Biochemist: What is the target, and where does the binder sit?

Structural biologist: It is a nucleoside 2-deoxyribosyltransferase from an unclassified Caudoviricetes phage. Our nanobody covers part of its C-terminal helix and a neighbouring strand and loops. All structures and binding effects here come from computation, not measurement.

Biochemist: I number each chain sequentially, without an antibody scheme.

Target: MSEVFLGGTCAGPDYREQLIPLLTVPYFNPVVKDWKPEDAAKEDIAKQSASINVFVITPAAVGMYSIAELTELAIQSEKPLFVMFMEVEGYTWNEHQQKSNDQIKKLLSRYKAFIFEDLAKMANVINWMAK

Starting nanobody: QVQLVETGGGLVQAGGSLRLSCAASGNISSLYFMGWFRQAPGKQRELVAAIRSDGEPLYADSVKGRFTISRDNTKGSVYLQMNSLKPEDTAVYYCAALERRLFRPIRLYWGRGTQVTVSS

Here is the predicted structure of the unmutated complex.
Amino acid sequence: MSEVFLGGTCAGPDYREQLIPLLTVPYFNPVVKDWKPEDAAKEDIAKQSASINVFVITPAAVGMYSIAELTELAIQSEKPLFVMFMEVEGYTWNEHQQKSNDQIKKLLSRYKAFIFEDLAKMANVINWMAK
Amino acid sequence: QVQLVETGGGLVQAGGSLRLSCAASGNISSLYFMGWFRQAPGKQRELVAAIRSDGEPLYADSVKGRFTISRDNTKGSVYLQMNSLKPEDTAVYYCAALERRLFRPIRLYWGRGTQVTVSS
């Protein structure tokens, strides 16, 4: 069973390439080469069964559904939800996006999500919590 | 179900000390870790310190050496000794506990919070 679900942005430089080597616990990576309808069901099952839900959001994609999904988890789920808004090579947040990100973080914090600014610190907490 | 009640918050001058206590009630035998998070106005909720049932602690870098977490598994209590307090430690401190049982969903419980104010 996967301990950690690795949600969030799938396009562009993939944060999972930086995070996965730091994890000492099982994880589910929802990124697939040839997405099929049955992949949605596998992802939903993994989110429901994982001990920790991780969502890293980058500017490499518009990502509107990821924000809705993340907010739904924060409101409805009693499991730990770890969130990071992360710039990646070749993609940075503009001023309006930064303001929106700040408001989303405030919303998520109201629903007890854990906001991180550093992948290594996030991994350390995950590894400690899931041990 | 688990209920968490924090005590020990208050007003203290910089350099002073406070001891926070959190008592868990209900089915406490399934609690995997207990800990403390804090949230200052306008900031995100952040980990301060947590301790697993095996006694292994985890501290935020900003509090290492100044804060000590301890746990009484039989009472279902967790304590945070806060020394050398600084104004940036001002926040609402929330007790948290993670329930982990075989074949049951993991559940994270939160207390109502206790205010800590450090004046300069």

In the first round, binder Arg52 in CDR2 lies against target Trp128 and Lys131 and hydrogen-bonds to the Trp128 backbone, while Arg107 in CDR3 forms a salt bridge with target Glu78. How do Arg52→Lys and Arg107→Asn affect recognition?

Structural biologist: Predicted recognition suffers, and no reliable pose emerges. Lysine keeps the charge but lacks arginine's flat guanidinium group, and asparagine cannot form a salt bridge. Either could matter.

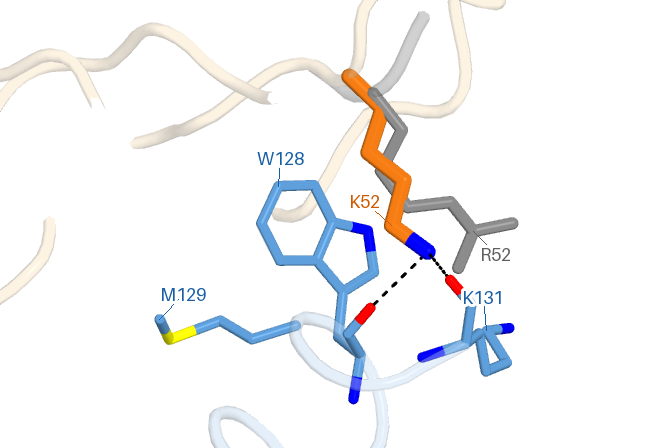
Arg52→Lys near target Trp128, Met129 and Lys131, with the old side chain gray, the new one orange and target residues blue. The close-ups each come from a single predicted structure, whose polar contacts are dashed; some don't hold up in repeat predictions, and the text doesn't count them.

Biochemist: Binder Leu98 in CDR3 rests on target Pro80. Would Leu98→Arg with Arg52→Gly tighten or loosen the grip?

Structural biologist: Loosen it greatly, by prediction, leaving the placement uncertain. Glycine removes the side chain covering Trp128, and arginine may put charge into a nonpolar contact.

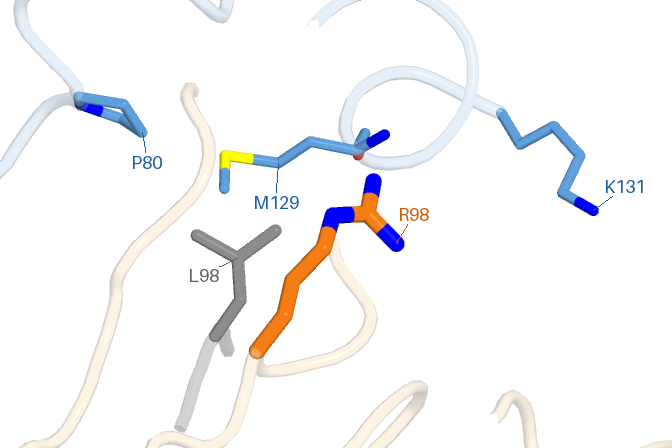
Leu98→Arg near target Pro80, Met129 and Lys131.

Biochemist: Binder Glu56 in CDR2 grazes target Trp128, and Arg104 in CDR3 has no lasting contact. Where does Arg52→Asp with Glu56→Asp and Arg104→Glu stand against the best design so far?

Structural biologist: Behind it in predicted binding, without a dependable pose. Two charges reverse, and aspartate is probably too short to do Arg52's job.

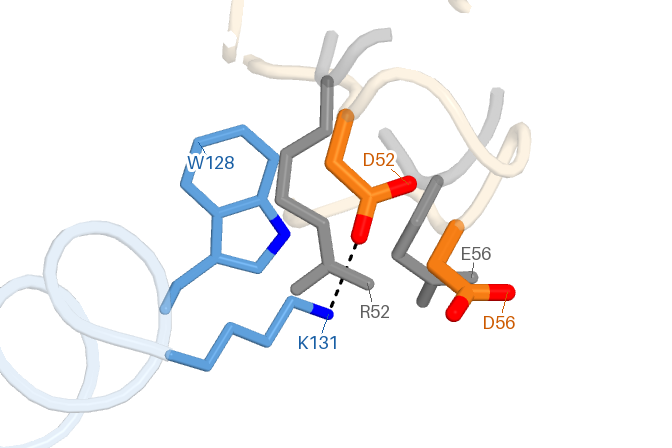
Arg52→Asp and Glu56→Asp near target Trp128 and Lys131.

Biochemist: Binder Ile106 in CDR3 leans on target Ser51. Is the variant with Ile106→Phe and Arg52→Ile the better binder?

Structural biologist: No, it is predicted to be much worse, and its pose is unresolved. Isoleucine has no side-chain hydrogen-bond donor, and phenylalanine might crowd the target's loops.

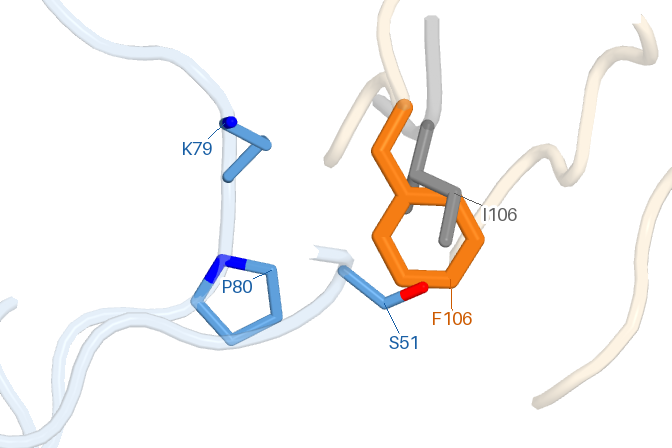
Ile106→Phe, overlaid on the earlier pose, near target Ser51, Lys79 and Pro80.

Biochemist: Binder Tyr32 in CDR1 hydrogen-bonds to the backbone of target Lys131, and Leu58 in CDR2 covers Val125 and Trp128. I need to at least match the best design so far. Do Tyr32→Phe and Leu58→Ser clear that bar?

Structural biologist: No, predicted binding falls far short, with no trustworthy pose. Phenylalanine lacks the hydroxyl, and small, polar serine likely leaves the hydrophobic patch exposed.

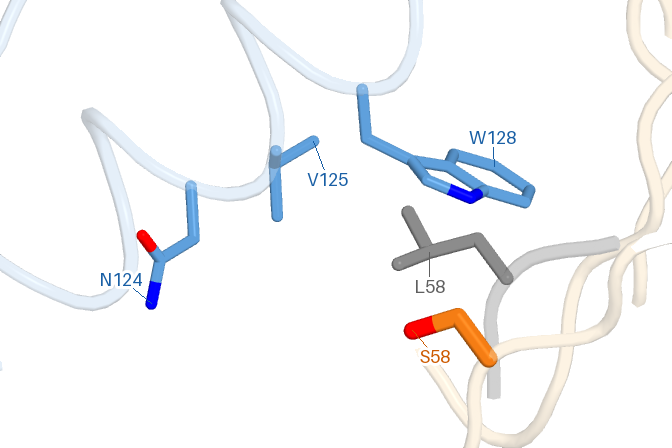
Leu58→Ser near target Asn124, Val125 and Trp128.

Biochemist: Binder Phe33 in CDR1 sits against target Trp128 and Met129. If Phe33→Leu and Leu58→Ile were the only differences, would binding stay the same?

Structural biologist: Yes, about the same in the model. Both replacements keep their partners, presumably because both are still hydrophobic, and Tyr32 adds packing and a hydrogen bond at Met129. We stay with the starting design.

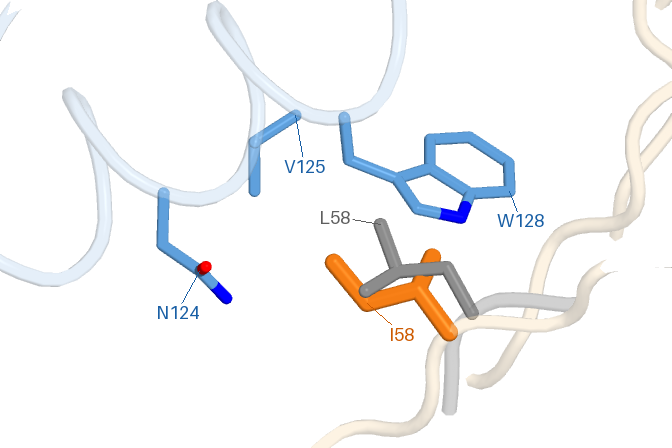
Leu58→Ile near target Asn124, Val125 and Trp128.

Biochemist: Binder Ile51 in CDR2 only brushes target Trp128. What do Ile51→Met and Leu58→Asp do to recognition?

Structural biologist: It suffers badly in the prediction, and no clear pose forms. Burying aspartate against Val125 and Trp128 should be costly, though methionine may contribute.

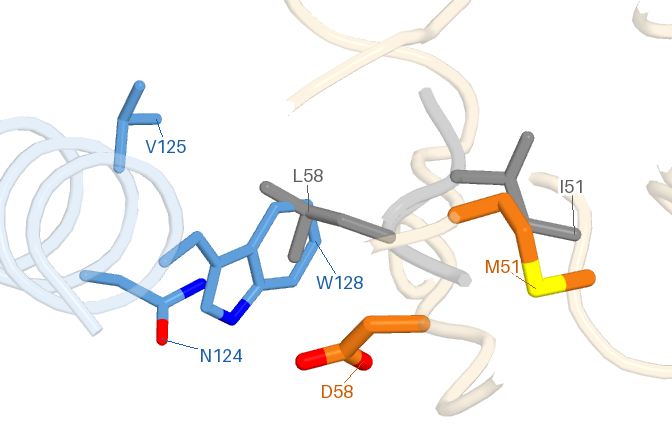
Leu58→Asp and Ile51→Met near target Asn124, Val125 and Trp128.

Biochemist: Binder Ala50 in CDR2 touches target Trp128. Leu108 in CDR3 contacts Pro80 and Phe114 and makes a backbone-to-backbone hydrogen bond with Glu78. Would Ala50→His and Leu108→Phe tighten or loosen the grip?

Structural biologist: The modelled grip loosens sharply, with no settled pose. Both add bulk, and histidine may not fit where alanine meets the tryptophan.

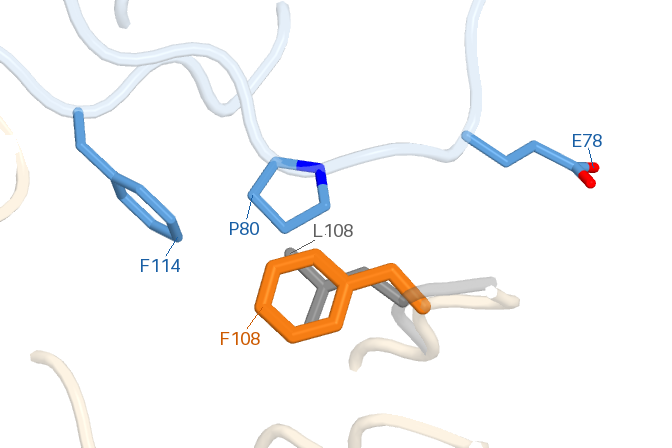
Leu108→Phe, overlaid on the earlier pose, near target Glu78, Pro80 and Phe114.

Biochemist: Binder Arg100 in CDR3 just reaches target Ala130. Where does Arg100→Ile with Leu58→Ser stand?

Structural biologist: Far behind in predicted binding, and it cannot be placed reliably. Serine at 58 now features in two large drops, suggesting that Val125 and Trp128 need nonpolar cover.

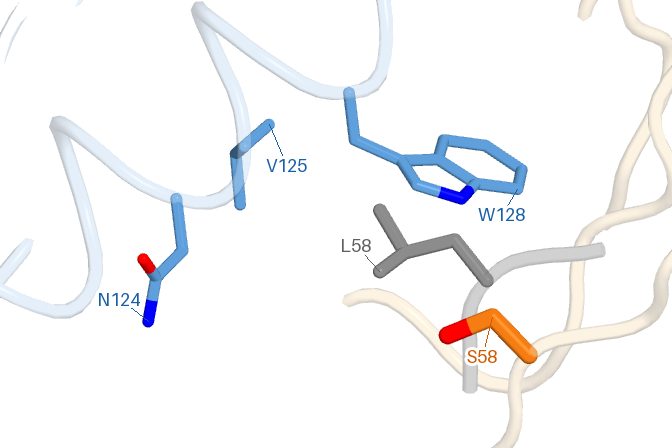
Leu58→Ser beside target Asn124, Val125 and Trp128.

Biochemist: Binder Arg101 in CDR3 has no stable target contact. Does Arg101→Ile with Leu58→Ile, again at that hydrophobic patch, make a better binder?

Structural biologist: Yes, predicted better, and both mutations carry forward. Ile58 reaches Asn124 as well as Val125 and Trp128, while Ile101 makes no regular contact. The broader packing may help, but Ile58 gave no gain alongside Leu33, so neither mutation earns sole credit.

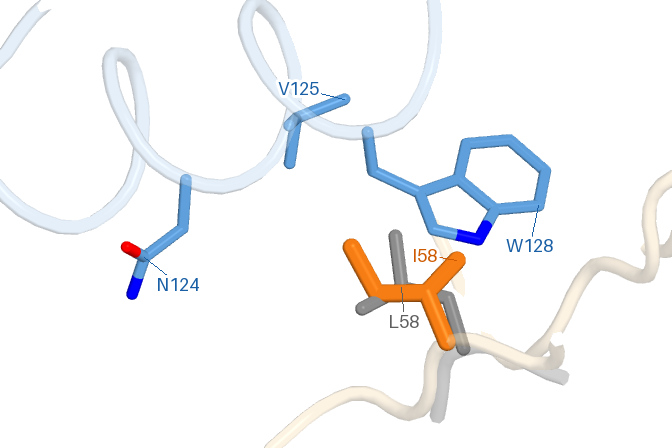
Leu58→Ile beside target Asn124, Val125 and Trp128.

Biochemist: In this new best design so far, binder Arg100 forms a salt bridge with target Glu3, and Leu108 contacts Phe114 and the Glu78 backbone. Do Arg100→Lys and Leu108→Phe at least match it?

Structural biologist: No, predicted binding falls short. Phe108 keeps those contacts and adds Pro80, but Lys100 loses the bridge and only skims Ala130. That loss may matter, or the ring may fit less comfortably than leucine.

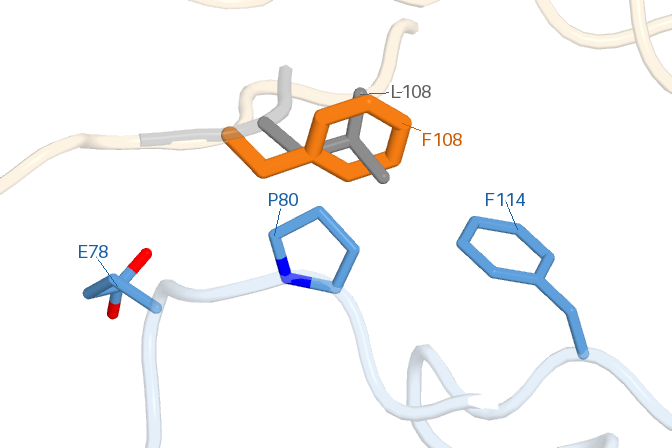
Leu108→Phe near target Glu78, Pro80 and Phe114.

Biochemist: Binder Ile51 and Pro57, both in CDR2, now only graze target Trp128. With Ile51→Phe and Pro57→Val, would binding stay the same?

Structural biologist: No, it is expected to drop steeply. Val57 still grazes Trp128, but Phe51 loses touch. Arg52 and Glu56 lose their hydrogen bonds to Trp128, and Ile58 leaves Val125, although CDR3 gains contacts with target Lys79, Met129 and Ala130. I infer that the original pair helps shape CDR2.

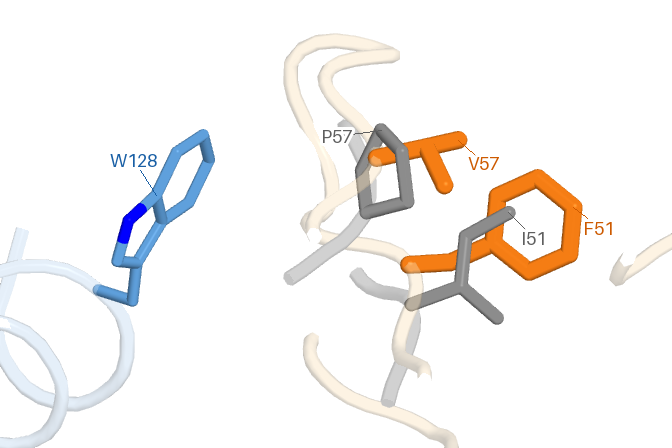
Ile51→Phe and Pro57→Val near target Trp128.

Biochemist: Binder Glu56 hydrogen-bonds through its backbone to target Trp128, while Arg100 and Arg107 pair with Glu3 and Glu78. How does recognition respond to Glu56→Gly, Arg100→Thr and Arg107→Asn?

Structural biologist: Predicted recognition suffers heavily, with no credible pose. Neither replacement for arginine can form a salt bridge, and glycine may make CDR2 floppier.

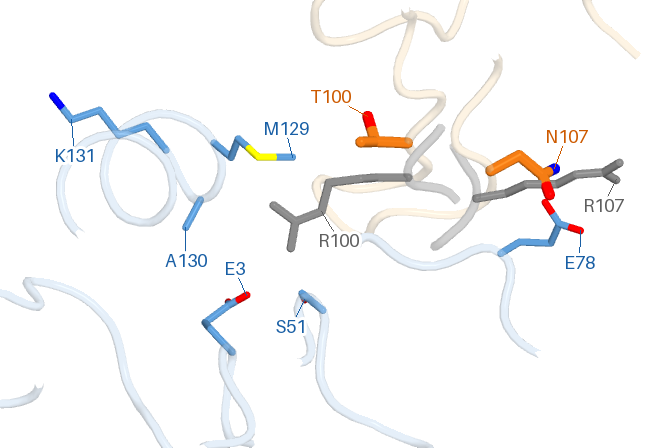
Arg100→Thr and Arg107→Asn near target Glu3, Ser51, Glu78, Met129, Ala130 and Lys131.

Biochemist: Binder Tyr32 bonds to the backbone of target Lys131, and Ile58 covers Asn124, Val125 and Trp128. Would Tyr32→Lys and Ile58→Phe tighten or loosen the grip?

Structural biologist: Tighten it, the model says, so both carry forward. Lys32 hydrogen-bonds to the backbones of Met129, Ala130 and Lys131, and Phe58 lies on Val125 and Trp128. Binder Leu47, Arg100 and Ile106 gain contacts with target Val125, Ser51 and Lys79 respectively, while binder Asp61 loses a salt bridge to Lys121. Lysine plausibly suits the exposed carbonyls at the helix end, and phenylalanine the hydrophobic patch.

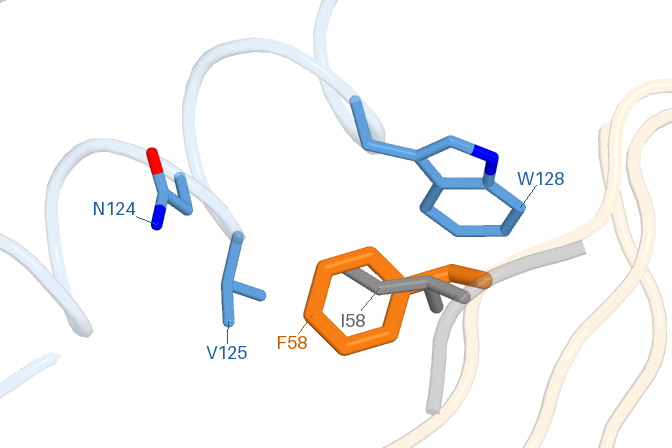
Ile58→Phe near target Asn124, Val125 and Trp128.

Biochemist: Binder Arg52 still holds target Trp128, close to the like-charged Lys131. Ile51 brushes Trp128, and Leu98 meets Pro80. Where does Ile51→Phe with Arg52→Trp and Leu98→Thr stand?

Structural biologist: Far behind in predicted binding, with no convincing pose. Removing the like charge evidently does not make up for the rest. Two large rings may distort CDR2, and threonine offers Pro80 less nonpolar surface.

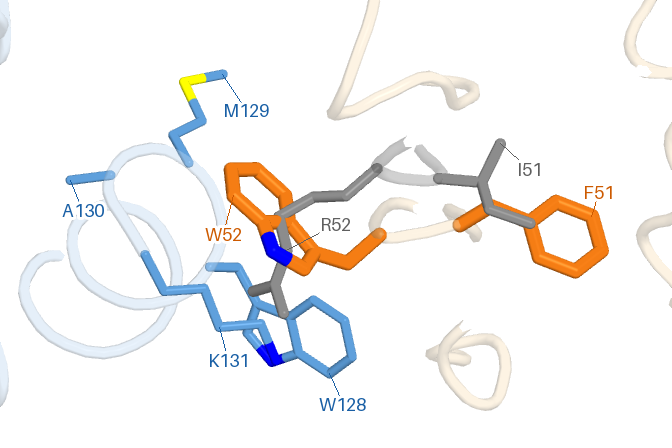
Arg52→Trp and Ile51→Phe near target Trp128, Met129, Ala130 and Lys131.

Biochemist: In CDR3, Arg100 bonds to target Glu3 and Ser51, Phe103 has no lasting contact, and Ile106 touches Ser51 and Lys79. Do Arg100→Tyr, Phe103→Gly and Ile106→Pro make a better binder?

Structural biologist: Yes, predicted better, and all three carry forward. Tyr100 gives up the polar bonds and rests on target Met1. Lys32 also reaches Met1, but loses its bonds to Met129 and Ala130. Pro106 keeps isoleucine's partners, and Gly103 stays clear. So the Glu3 bridge is dispensable here. Glycine and proline may favor a useful loop shape, though the contacts alone don't explain the gain.

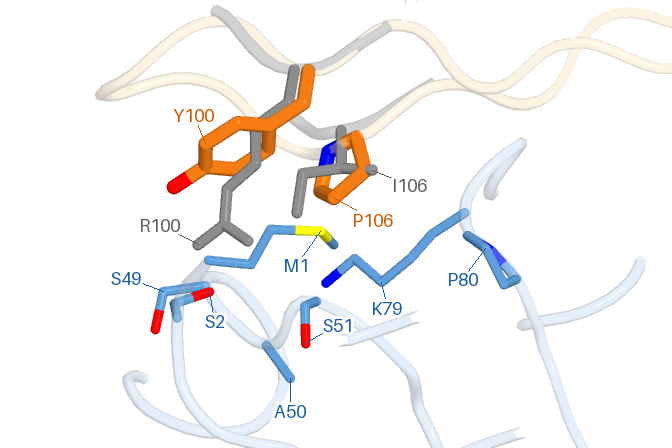
Ile106→Pro and Arg100→Tyr near target Met1, Ser2, Ser49, Ala50, Ser51, Lys79 and Pro80.

Biochemist: Binder Glu56 retains its backbone bond to target Trp128, and Arg107 its bridge to Glu78. Do Glu56→Asp and Arg107→Asn at least match the best design so far?

Structural biologist: No, they fall far short in the prediction. Asp56 trades that bond for a salt bridge with Lys131, and Asn107 touches Glu78 without pairing charges. Lys32 regains its Met129 bond, but it and Tyr100 leave Met1. The new bridge apparently cannot offset the losses.

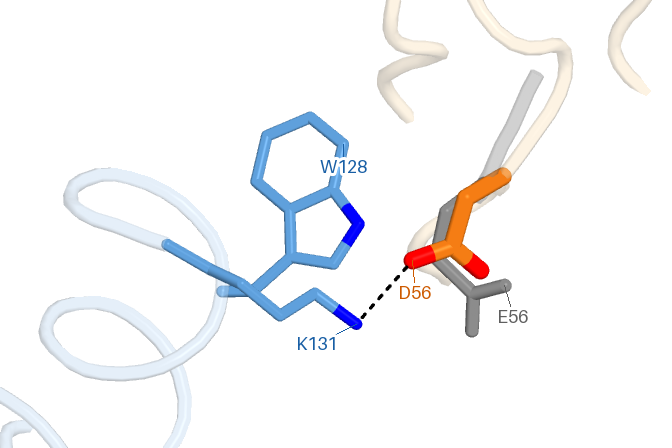
Glu56→Asp near target Trp128 and Lys131.

Biochemist: Binder Pro106 rests on target Ser51 and Lys79. If Pro106→Leu, Glu56→Asp and Arg107→Asn were the only differences from the best design so far, would binding stay the same?

Structural biologist: No, predicted binding drops sharply. Asp56 bonds to Trp128 and Lys131, but Leu106 and Asn107 merely skim Glu78, and Lys32 loses Met1 and Lys131. Binder Arg45 also moves away from the like-charged Lys112. CDR3 seems to lose its footing, though the other two mutations already fare poorly without leucine.

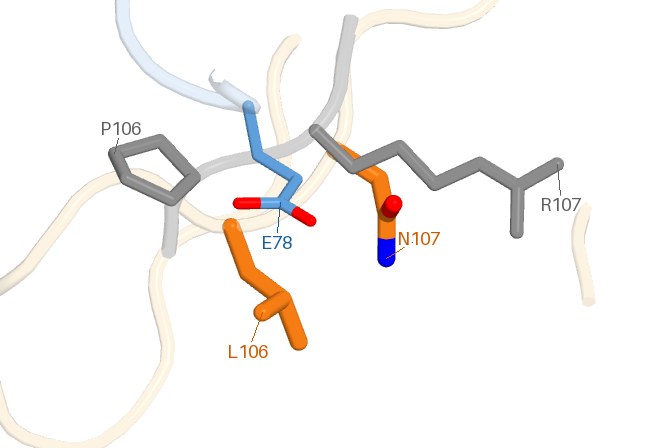
Pro106→Leu and Arg107→Asn near target Glu78, with the earlier binder overlaid on the new pose.

Biochemist: Which design is best overall?

Structural biologist: The one carrying Tyr32→Lys, Leu58→Phe, Arg100→Tyr, Arg101→Ile, Phe103→Gly and Ile106→Pro. It is predicted to bind far better than the start, with moderate confidence in the interface.

Final nanobody: QVQLVETGGGLVQAGGSLRLSCAASGNISSLKFMGWFRQAPGKQRELVAAIRSDGEPFYADSVKGRFTISRDNTKGSVYLQMNSLKPEDTAVYYCAALEYILGRPPRLYWGRGTQVTVSS

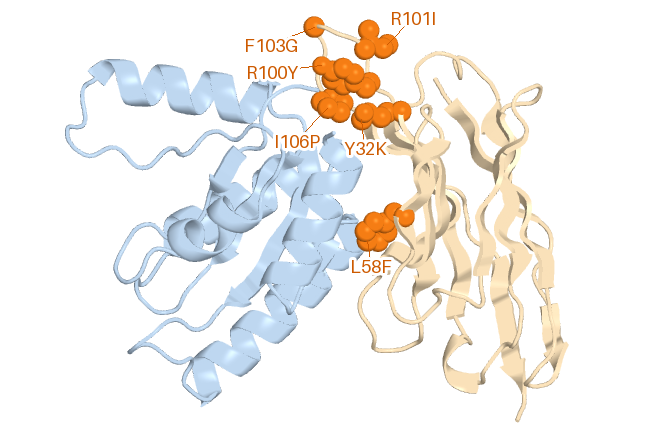
The whole final complex, with the target pale blue, the binder pale orange and side chains that differ from the start as orange spheres.

Biochemist: What does this target want from a binder?

Structural biologist: Every round changes several residues, so each preference is an inference. The predictions favor enclosing target Trp128 and its neighbours with a hydrophobic side chain at binder 33, small Ala50, Arg52, and a sizeable nonpolar residue at 58, phenylalanine in the best design. Ile51, Glu56 and Pro57 appear to support that loop, and Lys32 offers a donor to the target's C-terminal backbone.

Across the site, they favor Arg107 paired with target Glu78, Leu98 on Pro80, and Leu108 on Phe114 alongside framework Phe37 and Trp110. Tyr100 against Met1 and compact Pro106 against Ser51 and Lys79 also fit.

They argue against replacing Arg52, since all five substitutes appear only in variants with weaker predicted binding. The same caution applies to serine or aspartate at 58, extra bulk at 50 or 51, shortening Glu56, and giving up the charge at 107.